Researcher: The target is the IrrE N-terminal-like domain-containing protein from Varibaculum: MIYPDWWEESPPSLESLTAWCEKHQVDLFMDVEMPGDWQGIYIDDLRAIYINRRTPASWLVPVLAHETFHAVARHDGHQAAPVEARIDEAVAQEIIDPEEYRFWETQYGWSTGGIASALNLPRWTVEAYRRKLAQTHPVTL

The starting nanobody, numbered sequentially like the target, is: QVQLVESGGGLVQVGGSLRLSCVVSGSVPPDFNAGWYRQAPGKRREMVADILFGGALLYAGSVKGRFTISRDNAKKTSYLQMNNVKPEDTGVYYCRLPETDKYWGQGTQVTVSS

Modelled complex:
């Protein structure tokens, strides 16, 4: 998987990701009316990232970070589920503080929605974080 | 060799309507991504509306509910219907295709007057 160069400058911020887009000549449009529950999209033909105007401000960093992976890889259209899942995991690793995650997990247990709400992050970030944890922990009874 | 010809610009009163057309000449797929962008004097070019390959429609928040993008694949033409225009809609309007990511047409001027 090709990583954007901001990956080495963890954690990303809206400022650093915006600067990344300018540096790599990727247009960024953030006040866009988009269909359904789309949060953001990258269109390679246009070298443009579009962020849904309804995306909460607190979700801008993970959503924009996700789209930069598509931009650096020059992905043309929707990617297969394993590719999308790997991007989500990479973003979640940079966005989610393990100590803060563990605190909220003790409060909400298995509630992905509860943890995501408490972290003020999209549900997919917590799902991806949990997938990564499951890959690195032995099975226990 | 792909060429873009924008048309339909002109003077329009605040609250009025105008329809822009972009005719594509050359060899392009009929359901390509198409978009409309605009530039006011001294400002950066901004996205107005896009129609994506799968038919999804994207709009700038500033034009939501007032502008409608459409595409006639058989005629290789995209349209921007501008309703309830405002002074801030004044500018040169450009259409864009994926194969011409560094090239814009000459544009069509839209001027909104009170």
């Amino acid at each position: 998987m090709i990583y954007p160069d901001w990956w080495e400058e963890s954690p990303p911020s809206l400022e650093s990701l915006t600067a990344w887009c300018e540096k790599h000549q990727v247009d960024l449009f953030m006040d866009v009316e988009m269909p359904g529950d789309w949060q953001g999209i990258y269109i390679d033909d246009l070298r443009a990232i579009y962020i849904n105007r309804r995306t909460p401000a607190s979700w801008l960093v993970p959503v924009l970070a996700h789209e930069t992976f598509h931009a650096v890889a020059r992905h043309d259209g929707h990617q297969a589920a394993p590719v999308e899942a790997r991007i989500d995991e990479a973003v979640a690793q940079e966005i989610i503080d393990p100590e803060e995650y563990r605190f909220w997990e003790t409060q909400y247990g298995w509630s992905t929605g509860g943890i995501a709400s408490a972290l003020n992050l999209p549900r997919w970030t917590v799902e991806a974080y949990r997938r990564k944890l499951a890959q690195t922990h032995p099975v226990t009874l | 060799q792909v060429q873009l010809v924008e048309s339909g610009g002109g003077l329009v009163q605040v609250g009025g309507s105008l329809r822009l057309s972009c005719v594509v000449s050359g060899s392009v797929p009929p359901d390509f991504n198409a978009g409309w962008y605009r530039q006011a004097p001294g400002k950066r070019r901004e996205m107005v509306a896009d129609i994506l390959f799968g038919g999804a429609l994207l709009y700038a928040g500033s034009v939501k509910g007032r502008f409608t993008i459409s595409r006639d694949n058989a005629k290789k033409t995209s349209y921007l219907q501008m309703n309830n225009v405002k002074p801030e809609d004044t500018g040169v309007y450009y259409c864009r295709l994926p194969e011409t990511d560094k090239y814009w047409g000459q544009g069509t001027q839209v001027t909104v007057s009170s």

Modeller: All structures and effects on binding here are computed, and none has been tested experimentally.

Researcher: Y59G+R96K changes the binder's CDR2 and CDR3. With no reliable starting pose, neither old residue has known contacts. Keep, cut, or indifferent?

Modeller: Cut; predicted binding worsens. Glycine removes an aromatic ring and lysine retains the positive charge, but the binder's placement is still uncertain, so contacts offer no explanation.

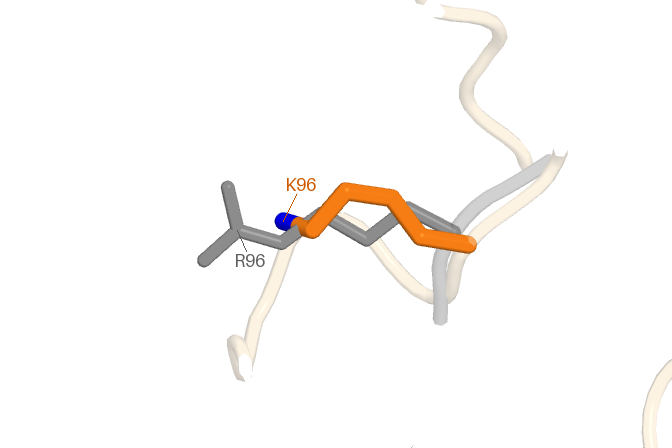
R96K, with the old binder laid onto the new pose and no target residue near enough to draw; close-ups show old side chains in gray, new ones in orange and target residues in blue. Throughout, dashed lines are the polar contacts of just the one model drawn; the text follows the consensus of the predictions, so the two can differ.

Researcher: How would D50N+Y59G+P98V change engagement? Binder D50 and Y59 in CDR2 and P98 in CDR3 have no established partners.

Modeller: It weakens predicted engagement. Removing a charge, an aromatic ring and a rigid proline yields no dependable pose, and I can't separate their effects.

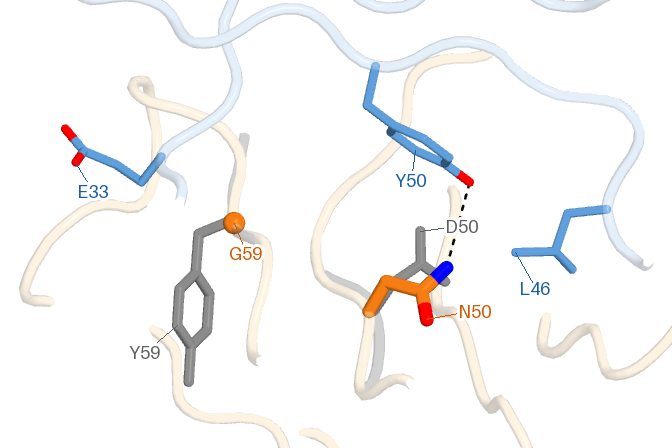
Y59G and D50N, with target E33, L46 and Y50.

Researcher: L58M+P98K replaces a CDR2 leucine and that proline, both with unknown contacts. Is it stronger than the running best, or weaker?

Modeller: Neither; it is predicted to bind about equivalently. Methionine keeps binder position 58 hydrophobic and lysine adds a charge, but the docking remains unresolved. The starting design stays.

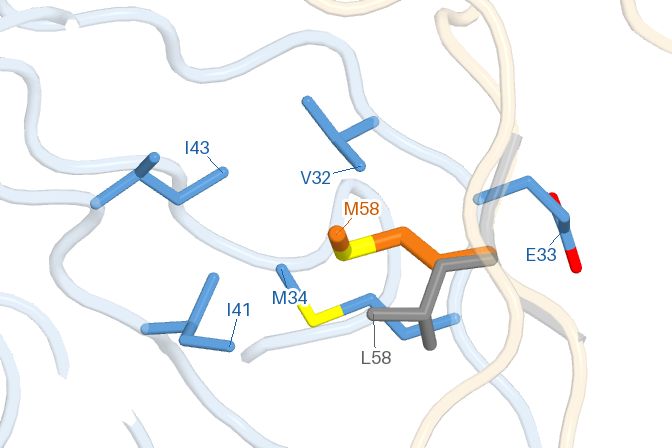
L58M, with the old binder laid onto the new pose, beside target V32, E33, M34, I41 and I43.

Researcher: N33Y+D50W+P98S alters all three CDRs, again at residues with no assigned partners. Would ordering it give me a better binder?

Modeller: No, a worse one by prediction. Large aromatics can bury plenty of surface when they fit, but these produce no trustworthy complex to interpret.

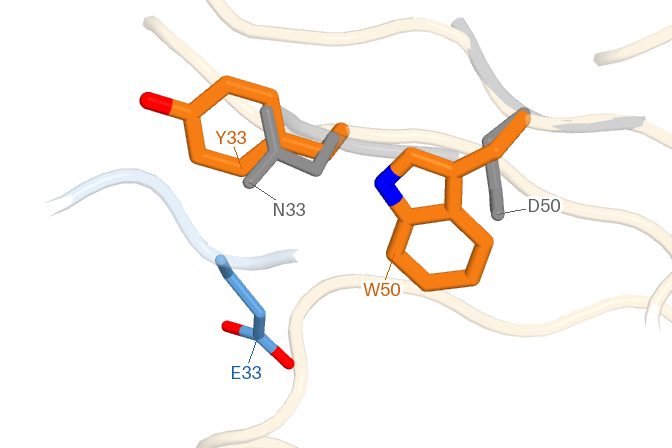
D50W and N33Y, with the old binder laid onto the new pose, and target E33.

Researcher: Judge D50W+L52I+R96M, at two CDR2 sites and one CDR3 site whose contacts are unknown. Does binding drop?

Modeller: Yes, predicted binding drops. Two charged side chains become hydrophobic and a leucine becomes its isomer, yet the binder finds no settled orientation.

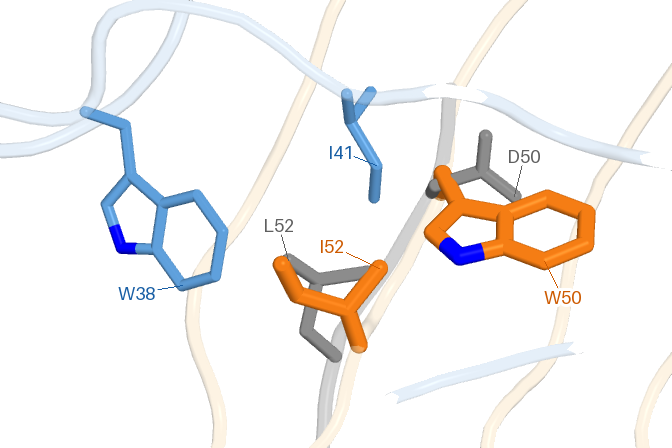
L52I and D50W, with the old binder laid onto the new pose, near target W38 and I41.

Researcher: Does Y59M+R96L raise, lower, or preserve binding? The binder's tyrosine and arginine still have no defined partners.

Modeller: It lowers it in the model, and the pose stays doubtful. Every variant replacing R96 so far fares worse, though each carries other substitutions. The start remains the running best.

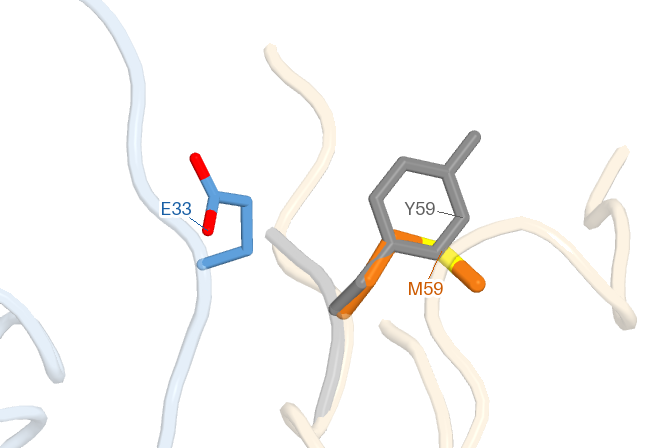
Y59M, with target E33.

Researcher: Give me a call on Y59I+E99D, in CDR2 and CDR3, where the old contacts are also unknown.

Modeller: Keep; predicted binding improves greatly, making this the running best. A credible pose appears, with binder I59 hydrogen-bonding backbone to backbone with target E33, and binder D99 grazing target D45. That bond needs no particular side chain, so any benefit from isoleucine may be indirect. Either substitution could be responsible.

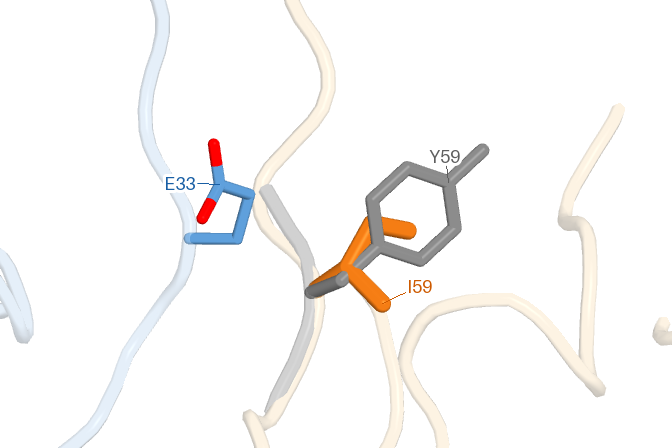
Y59I, with target E33.

Researcher: Binder L52 rests on target I43, binder P98 lies against target D45, and binder T100 has no lasting contact. How would L52I+P98G+T100G change engagement?

Modeller: It strengthens predicted engagement, and all three carry forward. I52 reaches target W38 as well as I43, while binder F53 gains packing on target I41 and I43. G98 only brushes target D45 and L46, but G100 forms a backbone hydrogen bond with D45. The glycines may let CDR3 bend into place while CDR2 covers more hydrophobic surface.

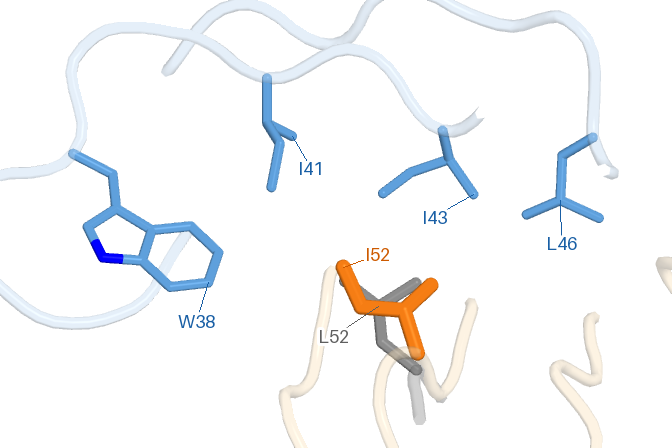
L52I, with target W38, I41, I43 and L46.

Researcher: In CDR2, F53 packs against target I41, I43 and G77, and A56 skims target P35 and W38. Is F53M+A56W stronger or weaker than the running best?

Modeller: Neither; predicted binding is about equivalent, so it isn't adopted. W56 sits against P35 and W38, whereas M53 retains only I43. A gain may offset a loss, or neither may matter much.

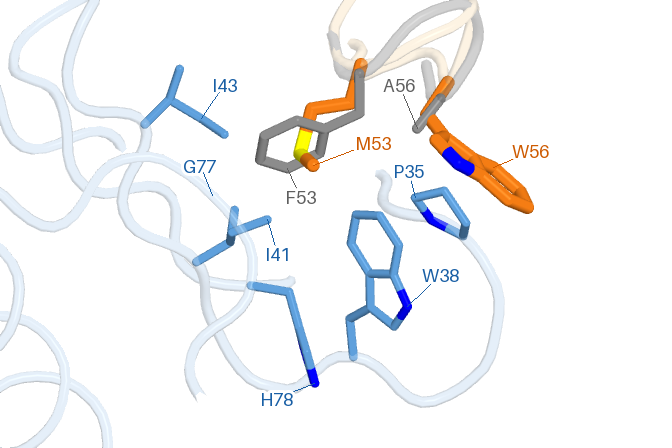
F53M and A56W, with target P35, W38, I41, I43 and G77.

Researcher: Binder L58 nestles against target M34 and Y50. Binder G100 has its backbone bond to target D45, which binder D101 hardly reaches. Would ordering L58T+G100K+D101Y give me a better binder?

Modeller: No, a much worse one in the prediction. T58 touches target V32 and M34 but loses Y50, and neither K100 nor Y101 holds a contact. Packing also disappears between binder D50 and target Y50, and between binder F53 and target I43. Threonine may be too short and polar for this patch, and replacing glycine may distort CDR3.

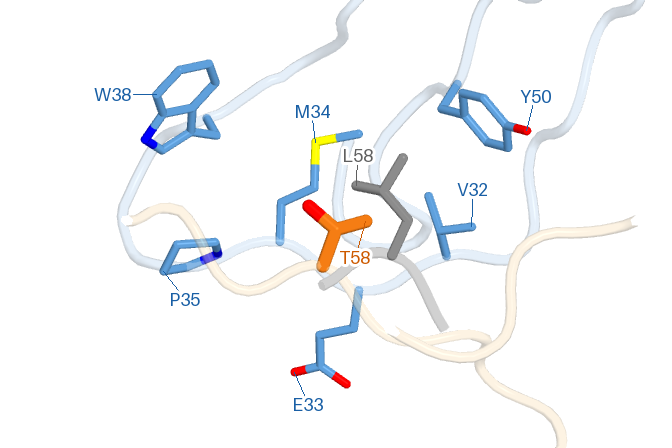
L58T, with target V32, M34 and Y50.

Researcher: Besides D101's faint contact, CDR3 has K102, which salt-bridges to target D27 and leans on target R47. Judge D101N+K102Y: does binding drop?

Modeller: No, predicted binding holds about steady, and the running best stays. N101 has no persistent partner. Y102 still leans on R47 and hydrogen-bonds to its backbone. Either that compensates for the salt bridge, or the bridge contributes little.

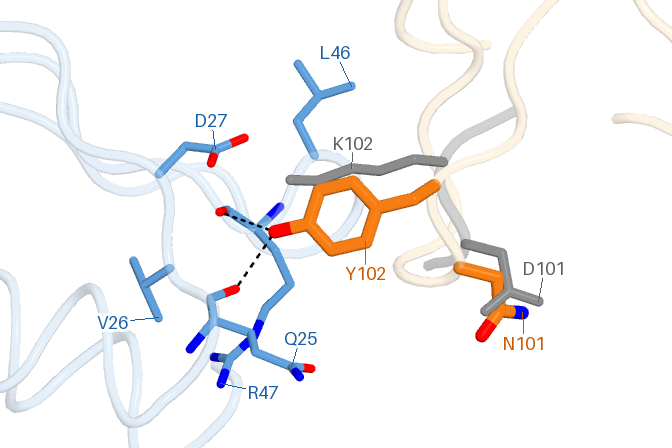
K102Y and D101N, with target D27, L46 and R47.

Researcher: In CDR1, binder N33 hydrogen-bonds to and lies against target D45, the residue that binder D101 grazes. Does N33L+D101G raise, lower, or preserve binding?

Modeller: It raises predicted binding, giving a new running best. L33 still lies against D45 without the hydrogen bond, G101 has no stable contact, and binder F53 loses target I41. Those contacts don't explain the gain. Removing an acid near D45 could help, but D101N does that too with no net benefit, so leucine's bulk or glycine's flexibility may matter more.

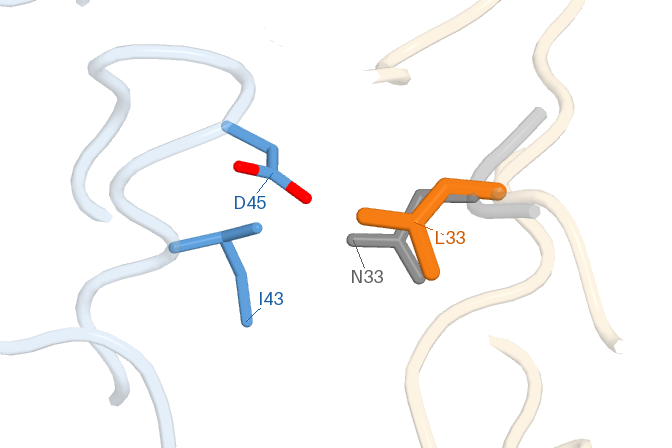
N33L, with target I43 and D45.

Researcher: Binder F53 now rests on target I43 and G77, binder L58 on target M34 and Y50, and binder G100 just brushes target D45. F53L+L58I+G100A: keep, cut, or indifferent?

Modeller: Cut; predicted binding worsens sharply. L53 only skims G77, and A100 loses touch with the target. I58 keeps both partners and adds target V32, so lost contacts there aren't the cause. Perhaps its branching fits poorly, or CDR3 needs a backbone shape that favors glycine.

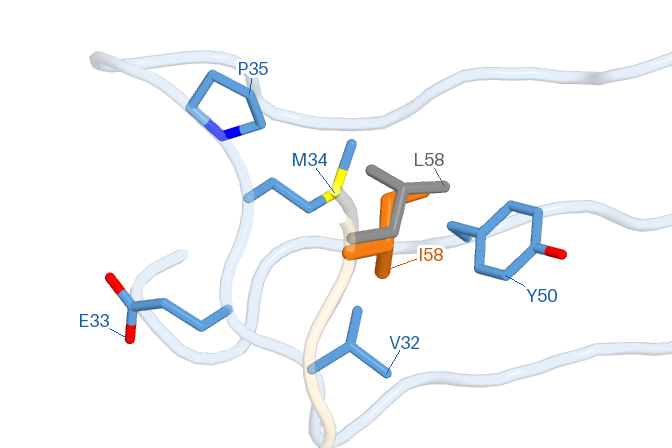
L58I, with target V32, M34 and Y50.

Researcher: Binder I52 packs against target W38 and I43, binder F53 against target I43 and G77, and binder K102 now hardly touches target L46 and R47. How would I52L+F53P+K102S change engagement?

Modeller: It strengthens modelled engagement and becomes the running best. The restored L52 keeps both partners, P53 has no regular contact, and S102 grazes target D45 and L46. Binder L33 shifts from D45 onto L46, a better match for leucine, and binder G100 regains a backbone hydrogen bond to D45. The gain may come from the loops reseating, and F53's ring appears dispensable.

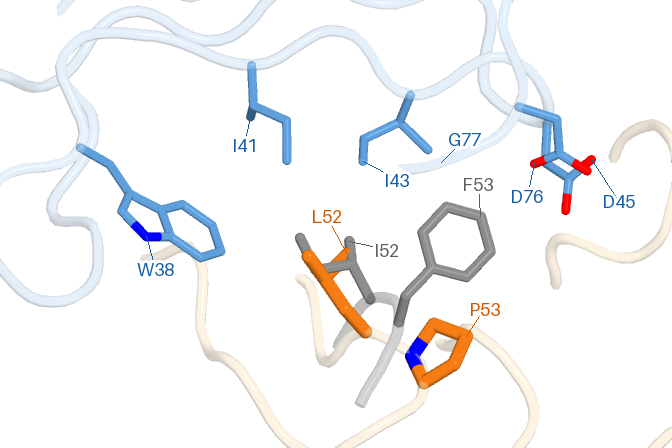
I52L and F53P, with target W38, I41, I43 and G77.

Researcher: Binder L58 still lies on target M34 and Y50, while binder D99 and G101 lightly touch target D45. Is L58R+D99K+G101S stronger or weaker than the running best?

Modeller: Much weaker by prediction, with no reliable pose left. Arginine puts a charge against a hydrophobic patch, which is plausibly costly. Lysine might seem suited to D45, but the variant also gives up the aspartate present since a pose first emerged, plus a glycine. I can't apportion the loss.

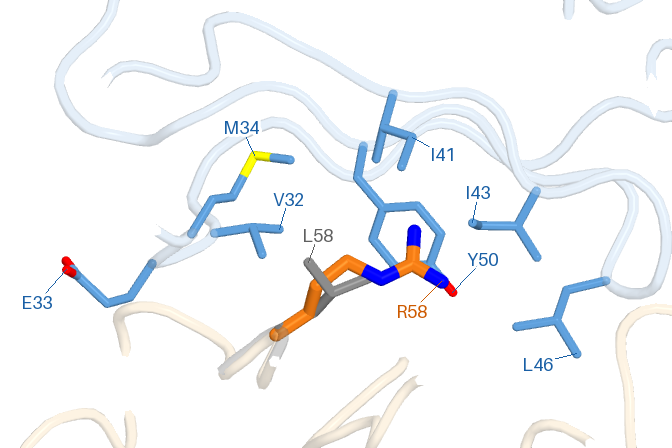
L58R, with the variant laid onto the earlier design's pose, near target V32, M34 and Y50.

Researcher: Binder L52 contacts target W38 and I43, binder I59 shares a backbone bond with target E33, and binder G101 brushes target D45. Would ordering L52I+I59Y+G101R give me a better binder?

Modeller: No, a far worse one is predicted. I52 and Y59 preserve those interactions, while R101 finds no steady partner. Binder P53 even gains target I43, binder R96 salt-bridges to target D27, and binder K64 is no longer close to the like charge of target R53. The contacts don't explain the loss. Since earlier running bests tolerate I52, the tyrosine or arginine is the likelier cause.

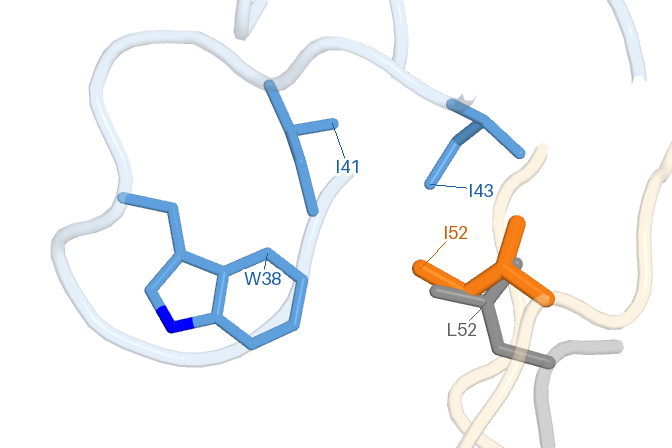
L52I, with target W38, I41 and I43.

Researcher: Which design is best overall?

Modeller: The one carrying N33L+F53P+Y59I+P98G+E99D+T100G+D101G+K102S. It has a confidently modelled interface and far better predicted binding than the start: QVQLVESGGGLVQVGGSLRLSCVVSGSVPPDFLAGWYRQAPGKRREMVADILPGGALLIAGSVKGRFTISRDNAKKTSYLQMNNVKPEDTGVYYCRLGDGGSYWGQGTQVTVSS

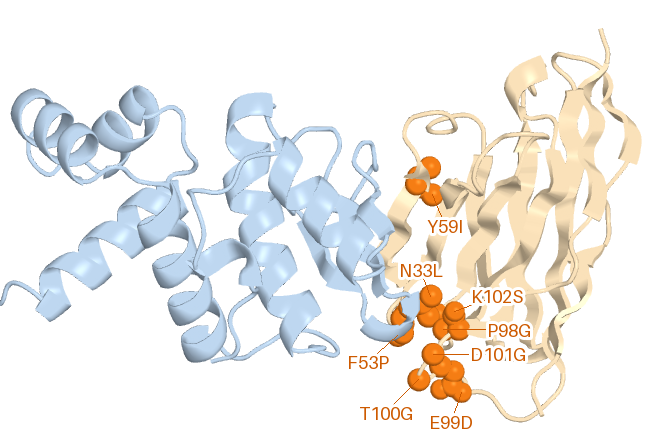
The final complex, with the target in pale blue, the binder in pale orange and side chains that differ from the start as orange spheres.

Researcher: What does this target want from a binder?

Modeller: The predictions favor hydrophobic side chains over its strands and neighboring loops. Binder L58 covers target M34 and Y50, binder L52 covers target W38 and I43, and binder A56 also meets W38. Framework Y37 and M47 lie against target F29. Target Y50 also packs against binder M47 and hydrogen-bonds to binder Y37 and D50.

Along the target's loop, binder I59 and G61 make backbone bonds to E33 and D31, and binder K64 salt-bridges to E33, though it sits near positively charged target R53. At the short helix, binder L33 and R96 rest on target L46, R96 bonds to that residue's backbone, and binder G100's backbone bonds to target D45.

In the binder, the predictions favor leucine at 58, isoleucine at 59 with aspartate at 99, and glycines at 98, 100 and 101. They argue against polar or charged residues at 58, tyrosine at 59, and replacing G100 or G101. Because every variant combines substitutions, these preferences are inferences, and extra contacts alone don't ensure better predicted binding.